# Substitutions in a nanobody designed against a DUF1653 domain-containing protein

The target is a DUF1653 domain-containing protein.

Target sequence: MSPTKFKPGDKVRCVGSRGYLFTTGKVYVVEKYIPETHHEHFTWPDYVSVVDDAGRRVECHASRFVRA

Starting nanobody, numbered sequentially along the chain: EVQLVESGGGLVQPGRSLTLSCAASGFTFFSSIMGWYRQAPGKQRELVALIDDLNTFYADSVKGRFTISRDNAKNSIYLQMNSLRPEDTALYYCAKLRLGDSGGRSTVSFYWGQGTQVTVSS

Modelled complex:
């Protein structure tokens, strides 16, 4: 049980754009928050869903963002 | 639509190597969790390897012998299989995992390819 870091509608600032069509420093809006996930013996960190600079919905590690 | 096309399977002798490929389309490739699963006759489909943005994960039975990798320019993942054993014989599936939320709980769902057969026989 992990604390919820973000919620749908939250404004967040990108701090890590590597591999994504994000702009570091730009503000995005969280569309979905996906808490820590367990599958088999693996654990994924929190993910968020946002719309990238190309207008596509993507899922990425929540750690790429901080509250704006 | 999500499409996953595996290739590279075949019949090989124990101790030999194979490389599997999976070409992906219909989704944002570089943000996705992908992997390889396998299913031997009469057995359940089992995890072989996973790759996400930063990490790789392996089933204990293949650690040190198999390597998963990603080429974002080709929208592809690969599975390098070294030191193959008869127990590696299976239909190997490329998978795209989709993480979701359902009532505040994380869920995992899958898109599957058609599979590529690997047969290791002496």
């Amino acid at each position: 049980m992990s604390p919820t870091k973000f919620k749908p509608g939250d404004k967040v600032r990108c701090v890590g754009s590597r591999g994504y069509l994000f702009t570091t420093g730009k503000v995005y809006v969280v569309e979905k928050y996906i808490p820590e996930t367990h599958h088999e013996h693996f654990t994924w960190p929190d993910y968020v869903s946002v719309v990238d600079d190309a207008g596509r919905r993507v899922e990425c590690h929540a750690s790429r963002f901080v509250r704006a | 639509e999500v499409q996953l096309v595996e290739s590279g399977g075949g019949l090989v002798q124990p101790g030999r190597s194979l490389t599997l490929s999976c070409a992906a389309s219909g989704f944002t490739f570089f943000s996705s969790i992908m992997g390889w699963y396998r299913q031997a006759p009469g057995k359940q489909r089992e995890l072989v390897a996973l790759i996400d943005d930063l990490n790789t994960f392996y089933a204990d039975s293949v650690k040190g012998r198999f390597t998963i990798s990603r080429d974002n320019a080709k929208n592809s993942i690969y599975l390098q299989m070294n030191s193959l054993r008869p127990e590696d014989t299976a239909l190997y599936y490329c998978a795209k995992l989709r993480l979701g939320d359902s009532g505040g709980r994380s869920t995992v769902s899958f898109y599957w390819g058609q599979g590529t057969q690997v047969t290791v026989s002496s």

Every structure and every verdict on binding here comes from computation rather than from experiment.

Round 1. The D101Y variant's predicted binding parallels that of the starting nanobody, which stays as the working design. Asp101, in the binder's CDR3 loop, only grazes target Lys32 and Tyr33, whereas tyrosine lies against target Thr4, Ile34 and Pro35. An aromatic ring suits such a largely nonpolar patch, but binder Leu47 also loses its contact with target Phe42, and the two changes may offset each other.

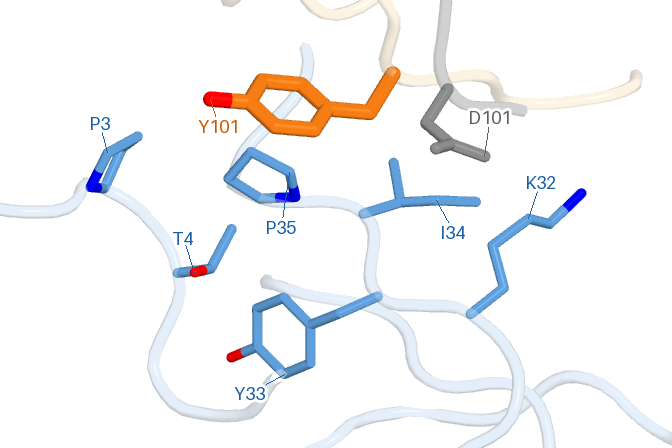
D101Y, with the old side chain in gray, the new one in orange, and target residues including Thr4, Ile34 and Pro35 in blue. Only one of the repeated predictions is pictured each time, with dashes for its possible hydrogen bonds; a bond that most other predictions lack is treated as absent in the text.

Round 2. S106G is predicted to preserve the working design's affinity, and it is not kept. In CDR3, Ser106 hydrogen-bonds to the backbone of target Pro35 and Glu36 and rests against target Thr37. Glycine, with no side chain, hardly reaches these three, while binder Asp101 picks up a contact with target Pro35. The serine's bonds seem dispensable, perhaps because water can satisfy the same backbone groups.

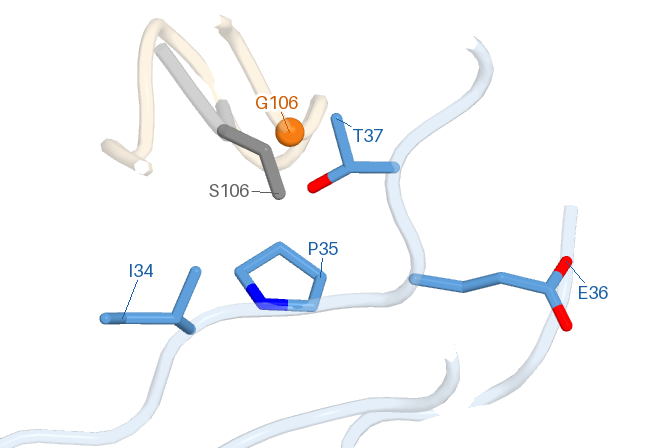
S106G beside target Ile34, Pro35, Glu36 and Thr37.

Round 3. L99F against the working design is a tie in predicted binding, so leucine stays. Leu99 of CDR3 nestles among target Ile34, Trp44 and Tyr47. Phenylalanine keeps the isoleucine and tyrosine contacts but trades the tryptophan for target Glu59. Elsewhere, binder Asp52 gains a contact with target His61, and binder Ser106 loses its bond to the backbone of target Glu36. The larger ring appears to rearrange the contacts without net benefit.

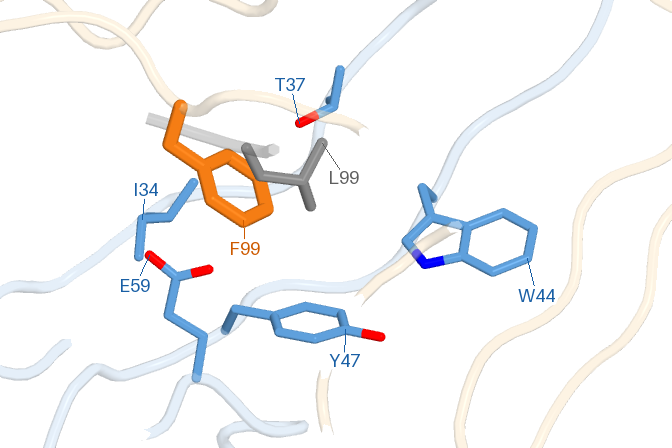
L99F among target Ile34, Trp44, Tyr47 and Glu59.

Round 4. If D101N were made, binding would be expected to stay much the same, and the working design keeps its aspartate. The neutral amide turns a glancing CDR3 contact into a hydrogen bond to the backbone of target Tyr33, along with packing against target Pro35. A new hydrogen bond can be worth little when both partners must give up water to form it, which may be the case here.

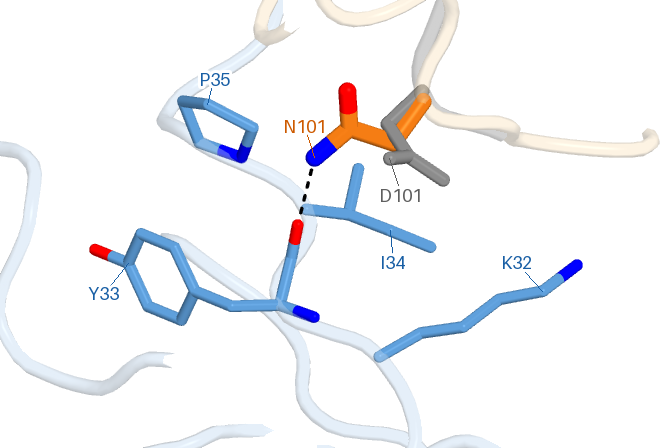
D101N near target Lys32, Tyr33, Ile34 and Pro35.

Round 5. In the variant combining F30Y, F57Y, R98P and V108L, modelled binding is weaker than in the working design, and the set is dropped. Beforehand, binder Phe30, Phe57 and Val108 touch target Tyr20, Phe42 and His39, respectively, and binder Arg98 lies near the like-charged target Lys32. The variant cannot be placed reliably on the target. Proline removes a possible repulsion but may distort CDR3, although this round cannot assign blame to any one substitution.

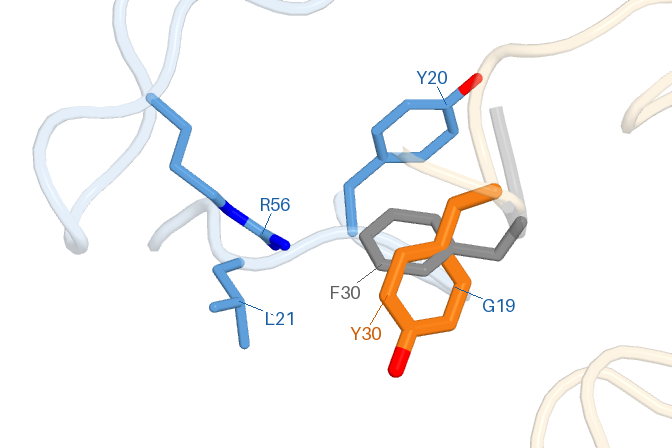
F30Y, one substitution of this set, near target Gly19, Tyr20, Leu21 and Arg56.

Round 6. Next to the working design, the variant with F30Y alone is predicted to bind better, and it becomes the new working design. Phe30, in CDR1, leans on target Tyr20. Tyrosine retains that contact, adds one with target Val58 and hydrogen-bonds to the target's Asp52, although binder Leu47 lets go of target Phe42. The likely benefit is a hydroxyl that finds a polar partner while the ring keeps its packing. Evidently F30Y by itself does not account for the previous round's loss.

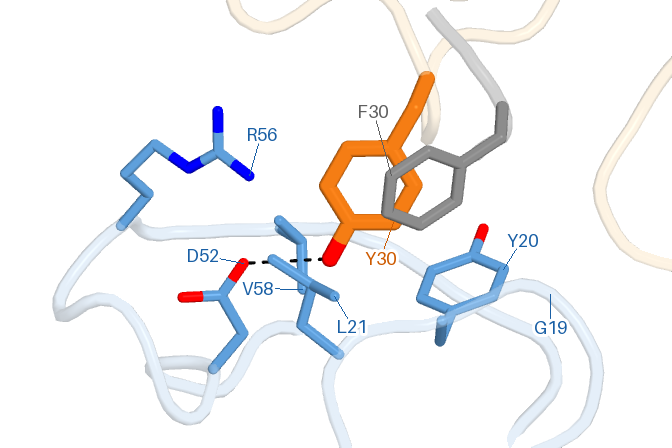
F30Y with target Tyr20, Leu21, Asp52 and Val58.

Round 7. The L99Y variant underperforms the working design in predicted binding and is discarded. Binder Leu99 sits against target Ile34, Trp44 and Tyr47, and with tyrosine there is no dependable model of the complex to inspect. A plausible reading is that this hydrophobic cluster has trouble accepting a longer, rigid side chain tipped with a hydroxyl.

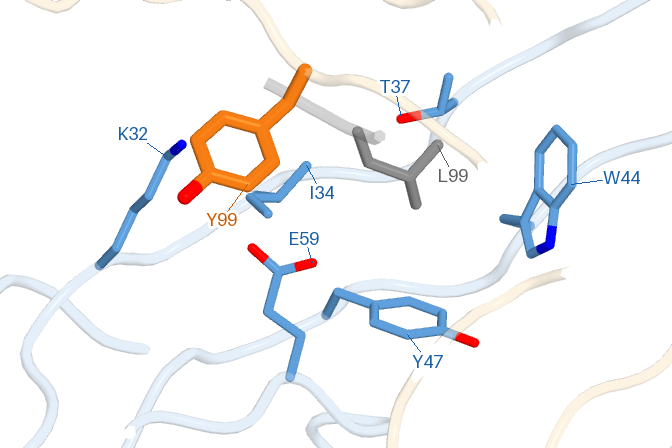
L99Y laid onto the earlier design's pose, near target Ile34, Trp44, Tyr47 and Glu59.

Round 8. L54I, L99H, D101I and F110L together are predicted to reduce affinity, and none is carried forward. In the working design, binder Leu54 touches target His61, binder Leu99 meets the cluster around target Trp44, binder Asp101 skims target Lys32 to Pro35, and binder Phe110 lies on target His39. The variant's position is uncertain, so its contacts are unknown. A polar histidine in place of Leu99 is a reasonable suspect, but its effect is not isolated.

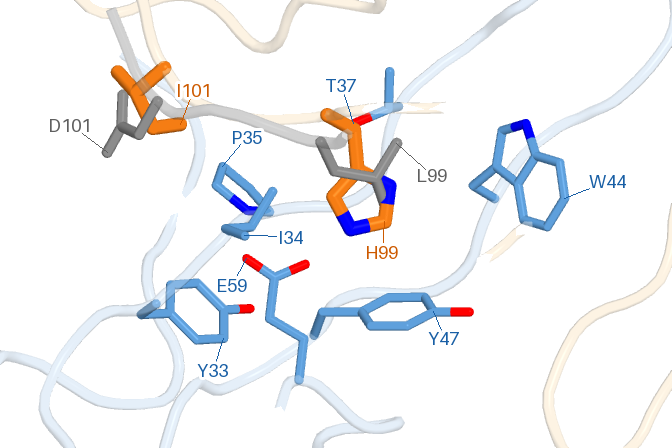
L99H and D101I near target Ile34, Pro35, Trp44 and Tyr47.

Round 9. Setting Y30N, I33M, D52M and S106H against the working design gives a large predicted binding advantage to the working design, which stands. Binder Tyr30 and Ile33 normally cover target Tyr20, Val58, Trp44 and Tyr47. The binder's Asp52, in CDR2, hydrogen-bonds to target Trp44, Tyr47 and His61, and its Ser106 bonds to target Pro35 and Thr37. No trustworthy arrangement emerges for the variant. Methionine cannot reproduce the aspartate's network and asparagine lacks the tyrosine's ring, so several losses may add up.

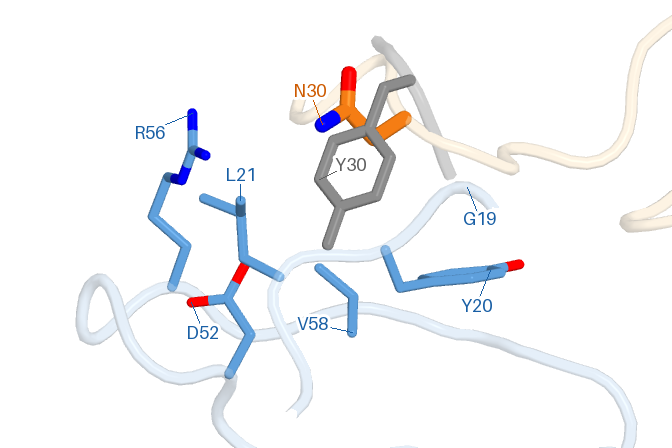
Y30N near target Tyr20, Asp52 and Val58.

Round 10. With F57Y, binding is expected to be essentially untouched, and phenylalanine is retained. Phe57 of CDR2 contacts target His41 and Phe42. Tyrosine contacts target Phe42 and Trp44 instead, and binder Leu47 regains its hold on target Phe42. Unlike the hydroxyl added at binder position 30, this one makes no hydrogen bond to the target, which suggests that the ring does the work in either case.

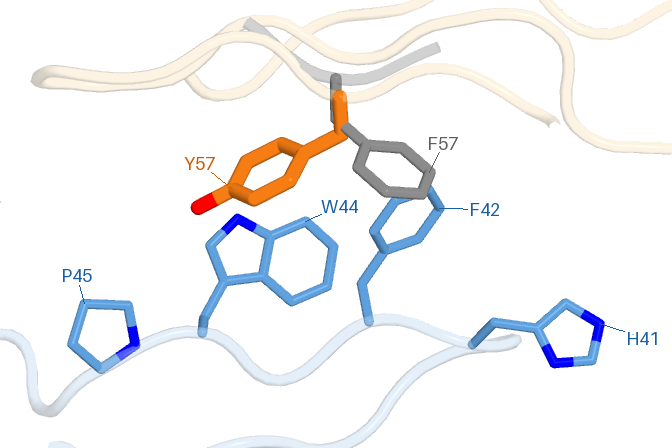
F57Y beside target His41, Phe42, Trp44 and Pro45.

Round 11. In the L97Q variant, the computed association with the target is far weaker than in the working design, so the substitution is rejected. Leu97, near the start of CDR3, presses against target Trp44, and the glutamine variant has no well-defined placement. Glutamine is similar in size but polar, and burying its amide against an indole ring probably carries a cost. A residue with a single partner can still matter greatly.

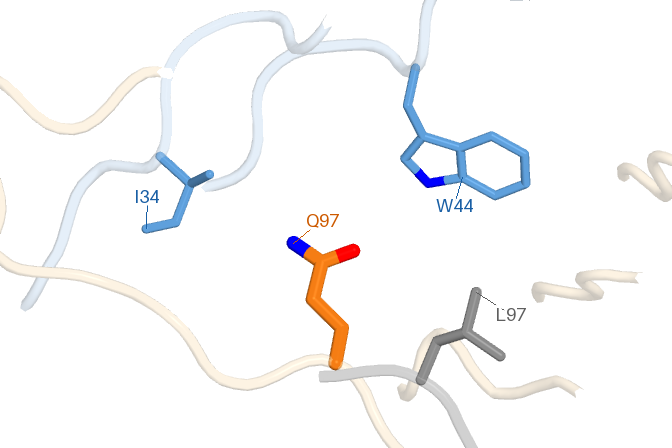
L97Q with target Ile34 and Trp44.

Round 12. Next to the working design, the variant carrying L50W, D52L, L97V and V108K is predicted to bind worse and is set aside. Binder Leu50, Asp52 and Leu97 all engage target Trp44, while binder Val108 touches target His39. The new contacts cannot be read with confidence. Crowding by tryptophan, loss of the aspartate's hydrogen bonds, the shorter reach of valine and the added charge of lysine are all possible causes.

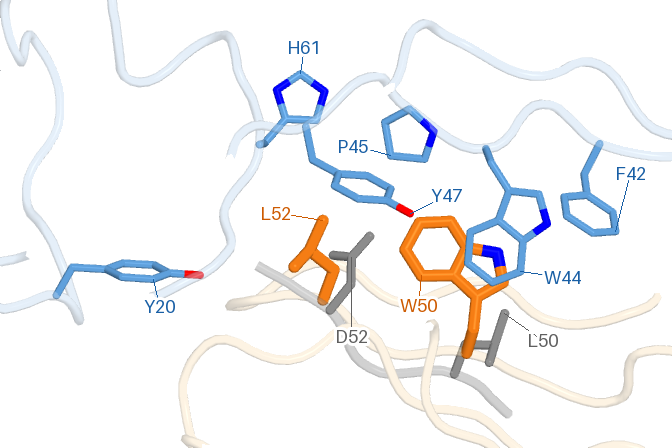
L50W and D52L near target Phe42, Trp44, Tyr47 and His61.

Round 13. The S106I variant's predicted binding falls far below that of the working design, and serine stays. Binder Ser106 hydrogen-bonds to target Thr37 and the backbone of target Pro35, whereas the isoleucine variant yields no convincing complex. Lost bonds alone are an unlikely explanation, since glycine is tolerated in round 2. More probably, a bulky, branched, nonpolar side chain fits poorly against this polar stretch of the target.

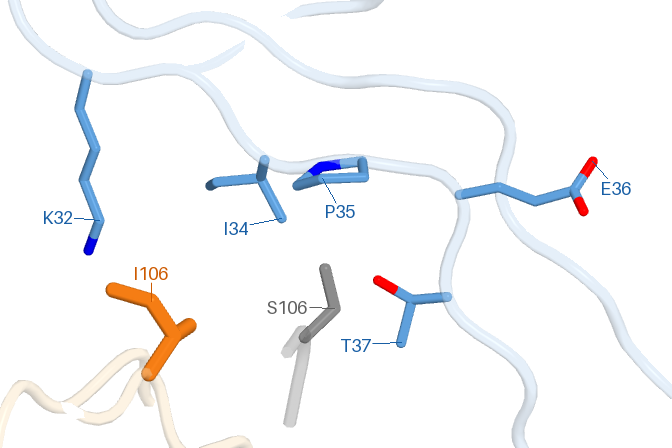
S106I laid onto the earlier design's pose, beside target Pro35, Glu36 and Thr37.

Round 14. D101Y, compared with the present working design, is predicted to enhance affinity, and it is carried forward alongside F30Y. Binder Asp101 only brushes target Lys32, Tyr33 and Pro35, while tyrosine settles against target Thr4, Ile34 and Pro35. These are the same new contacts that give a tie in round 1, so they do not explain the difference. This time, however, the binder has Tyr30 and no contact is lost elsewhere. A substitution's value can depend on the sequence that receives it.

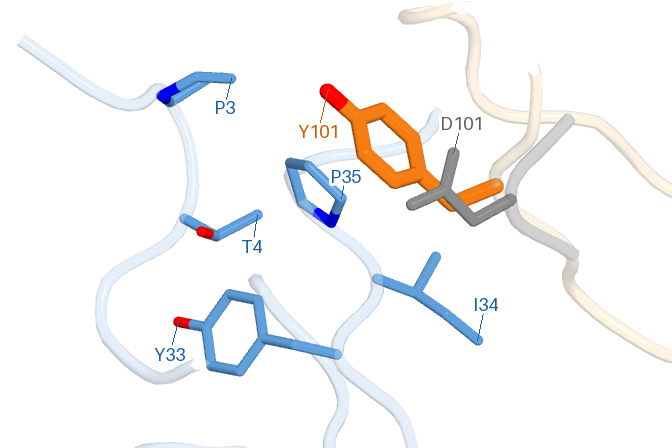
D101Y near target Thr4, Tyr33, Ile34 and Pro35.

Round 15. S31G, N55L, S106N and V108I versus the working design: the predicted binding advantage goes to the variant, and all four are adopted. In CDR2, Asn55 scarcely reaches target His61, but leucine fits against target Phe42, Pro45 and His61. In CDR3, Asn106 keeps the serine's bonds to the backbone of target Pro35 and Glu36 and adds one to target Thr37, while Ile108 reaches target Thr37 as well as His39. In CDR1, Gly31 gives up the serine's packing against target Tyr20 and Val58, and binder Thr28 now meets that valine. Binder Tyr30 loses target Val58 and its bonds to target Asp52 and the Leu21 backbone, bonding instead to the backbone of target Arg18. The added nonpolar packing may outweigh these losses, but no single substitution can take the credit.

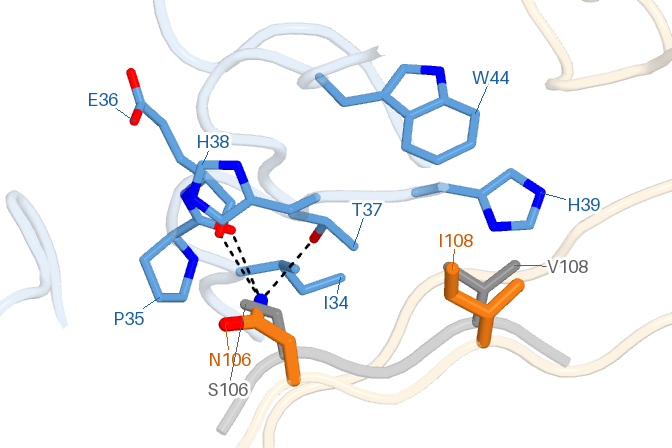
S106N and V108I along target Pro35, Glu36, Thr37 and His39.

Round 16. If R105S were made, predicted binding would remain about the same, so the working design keeps arginine. Neither side chain makes a lasting contact with the target from this CDR3 position. That probably explains why a large change in size and charge has so little effect, even right beside the closely engaged binder Asn106.

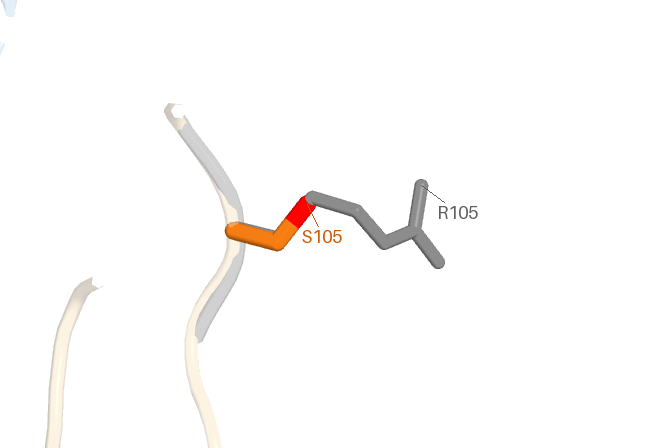
R105S, with no target residue close enough to be drawn.

Round 17. In the D53L variant, modelled binding is much weaker than in the working design, and aspartate is retained. Asp53 of CDR2 forms salt bridges with target Arg18 and Arg64, which leucine exchanges for packing against target Gly19 and Tyr20. Binder Tyr30 also shifts its backbone partner from target Arg18 to Gly19, and binder Thr28 loses target Val58. Nonpolar contact seems a poor substitute for a negative charge beside two arginines.

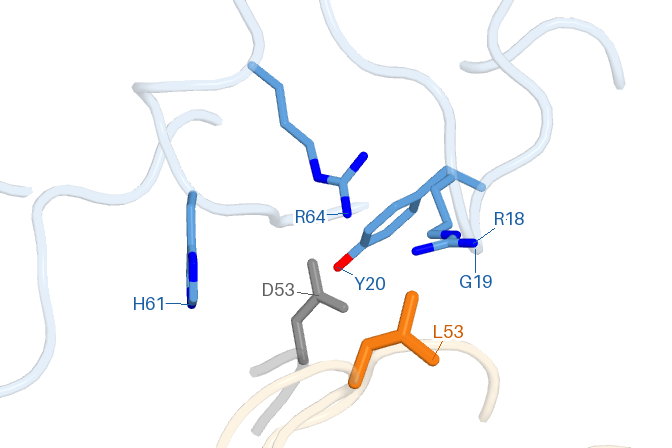
D53L near target Arg18, Gly19, Tyr20 and Arg64.

Round 18. Next to the working design, the L99F variant is predicted to bind far worse and is not kept. Binder Leu99 now touches target Ile34, Thr37, Trp44 and Tyr47, of which phenylalanine holds only Thr37 and Trp44. Binder Leu47 and Asp52 gain contacts, but binder Tyr30 loses its bond to the target Arg18 backbone, and binder Leu55 and Phe57 lose target Phe42 and His41, respectively. The same substitution is neutral in round 3, so the remodelled interface may have less room to absorb a larger ring.

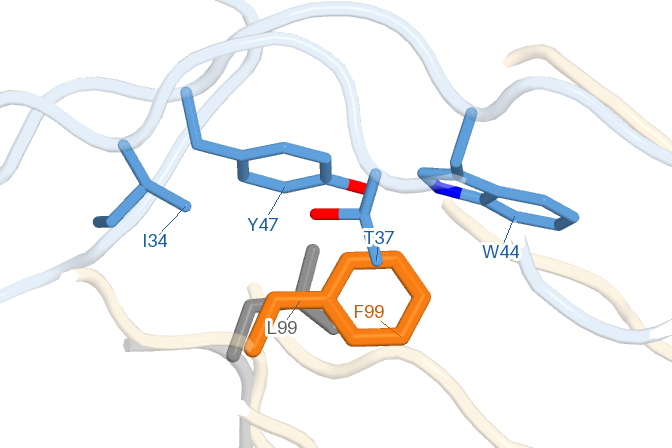
L99F among target Ile34, Thr37, Trp44 and Tyr47.

Round 19. The variant with L50M, L55V, L99Y and F110Y underperforms the working design by a wide margin in predicted binding, and it is discarded. The three binder leucines together cover a surface that includes target Ile34, Phe42, Trp44, Tyr47 and His61, whereas binder Phe110 by now only skims target His39. The variant's placement is too uncertain to describe. L99Y is unfavorable alone in round 7 and probably contributes, although the other substitutions may add to the loss.

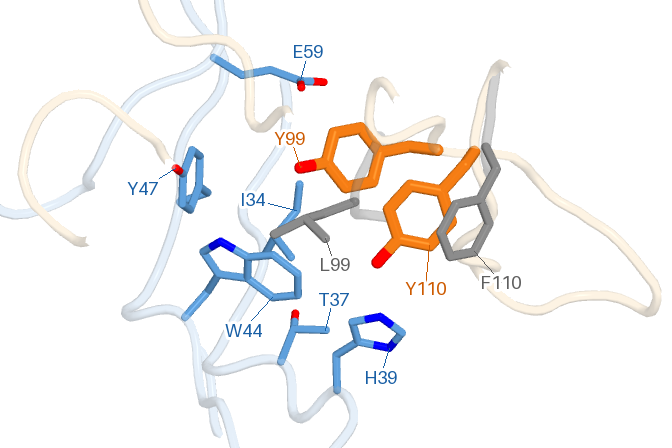
L99Y and F110Y laid onto the earlier design's pose, near target Ile34, His39, Trp44 and Tyr47.

The best design is the one from round 15, carrying F30Y, S31G, N55L, D101Y, S106N and V108I. It is predicted to bind far better than the starting nanobody, and its interface is modelled with confidence.

Final sequence: EVQLVESGGGLVQPGRSLTLSCAASGFTFYGSIMGWYRQAPGKQRELVALIDDLLTFYADSVKGRFTISRDNAKNSIYLQMNSLRPEDTALYYCAKLRLGYSGGRNTISFYWGQGTQVTVSS

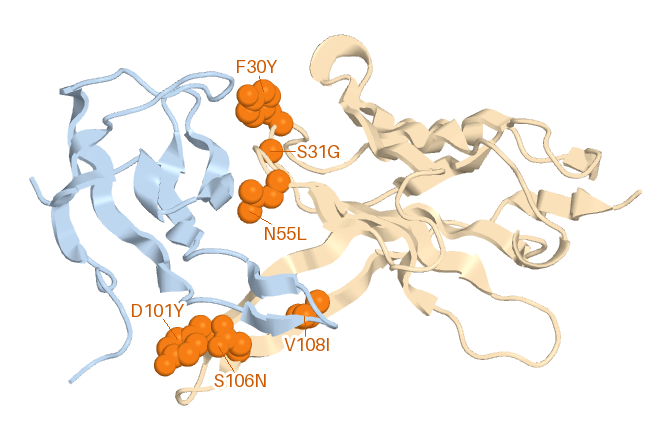
The whole final complex, with the target in pale blue, the binder in pale orange and the side chains that differ from the start as orange spheres.

The predictions favor a binder that surrounds target Trp44 and its hydrophobic neighbors with medium-sized aliphatic side chains: Ile33, Leu50, Leu97 and Leu99. The evidence is most direct for the last two. Beside this core, they favor a negative charge at binder position 53, facing target Arg18 and Arg64. Binder Asp52 hydrogen-bonds to target Tyr47 and His61, although its contribution is never tested alone, and the unvaried framework residues Tyr37 and Leu47 meet target His39 and Glu40.

Around these, the predictions favor tyrosine at binder position 30, against target Arg18 to Tyr20, and tyrosine at binder position 101, against target Ile34 and Pro35, once Tyr30 is present. Binder position 57 accepts phenylalanine or tyrosine against target Phe42. Binder Gly31, Leu55, Asn106 and Ile108 are favored as a group, with nonpolar packing at 55 and 108 and a compact polar side chain at 106.

On the binder, the predictions argue against polar glutamine at 97, aromatic rings at 99, branched isoleucine at 106 and a hydrophobic replacement for Asp53. They show little to gain from changing a residue such as binder Arg105, which makes no steady contact with the target.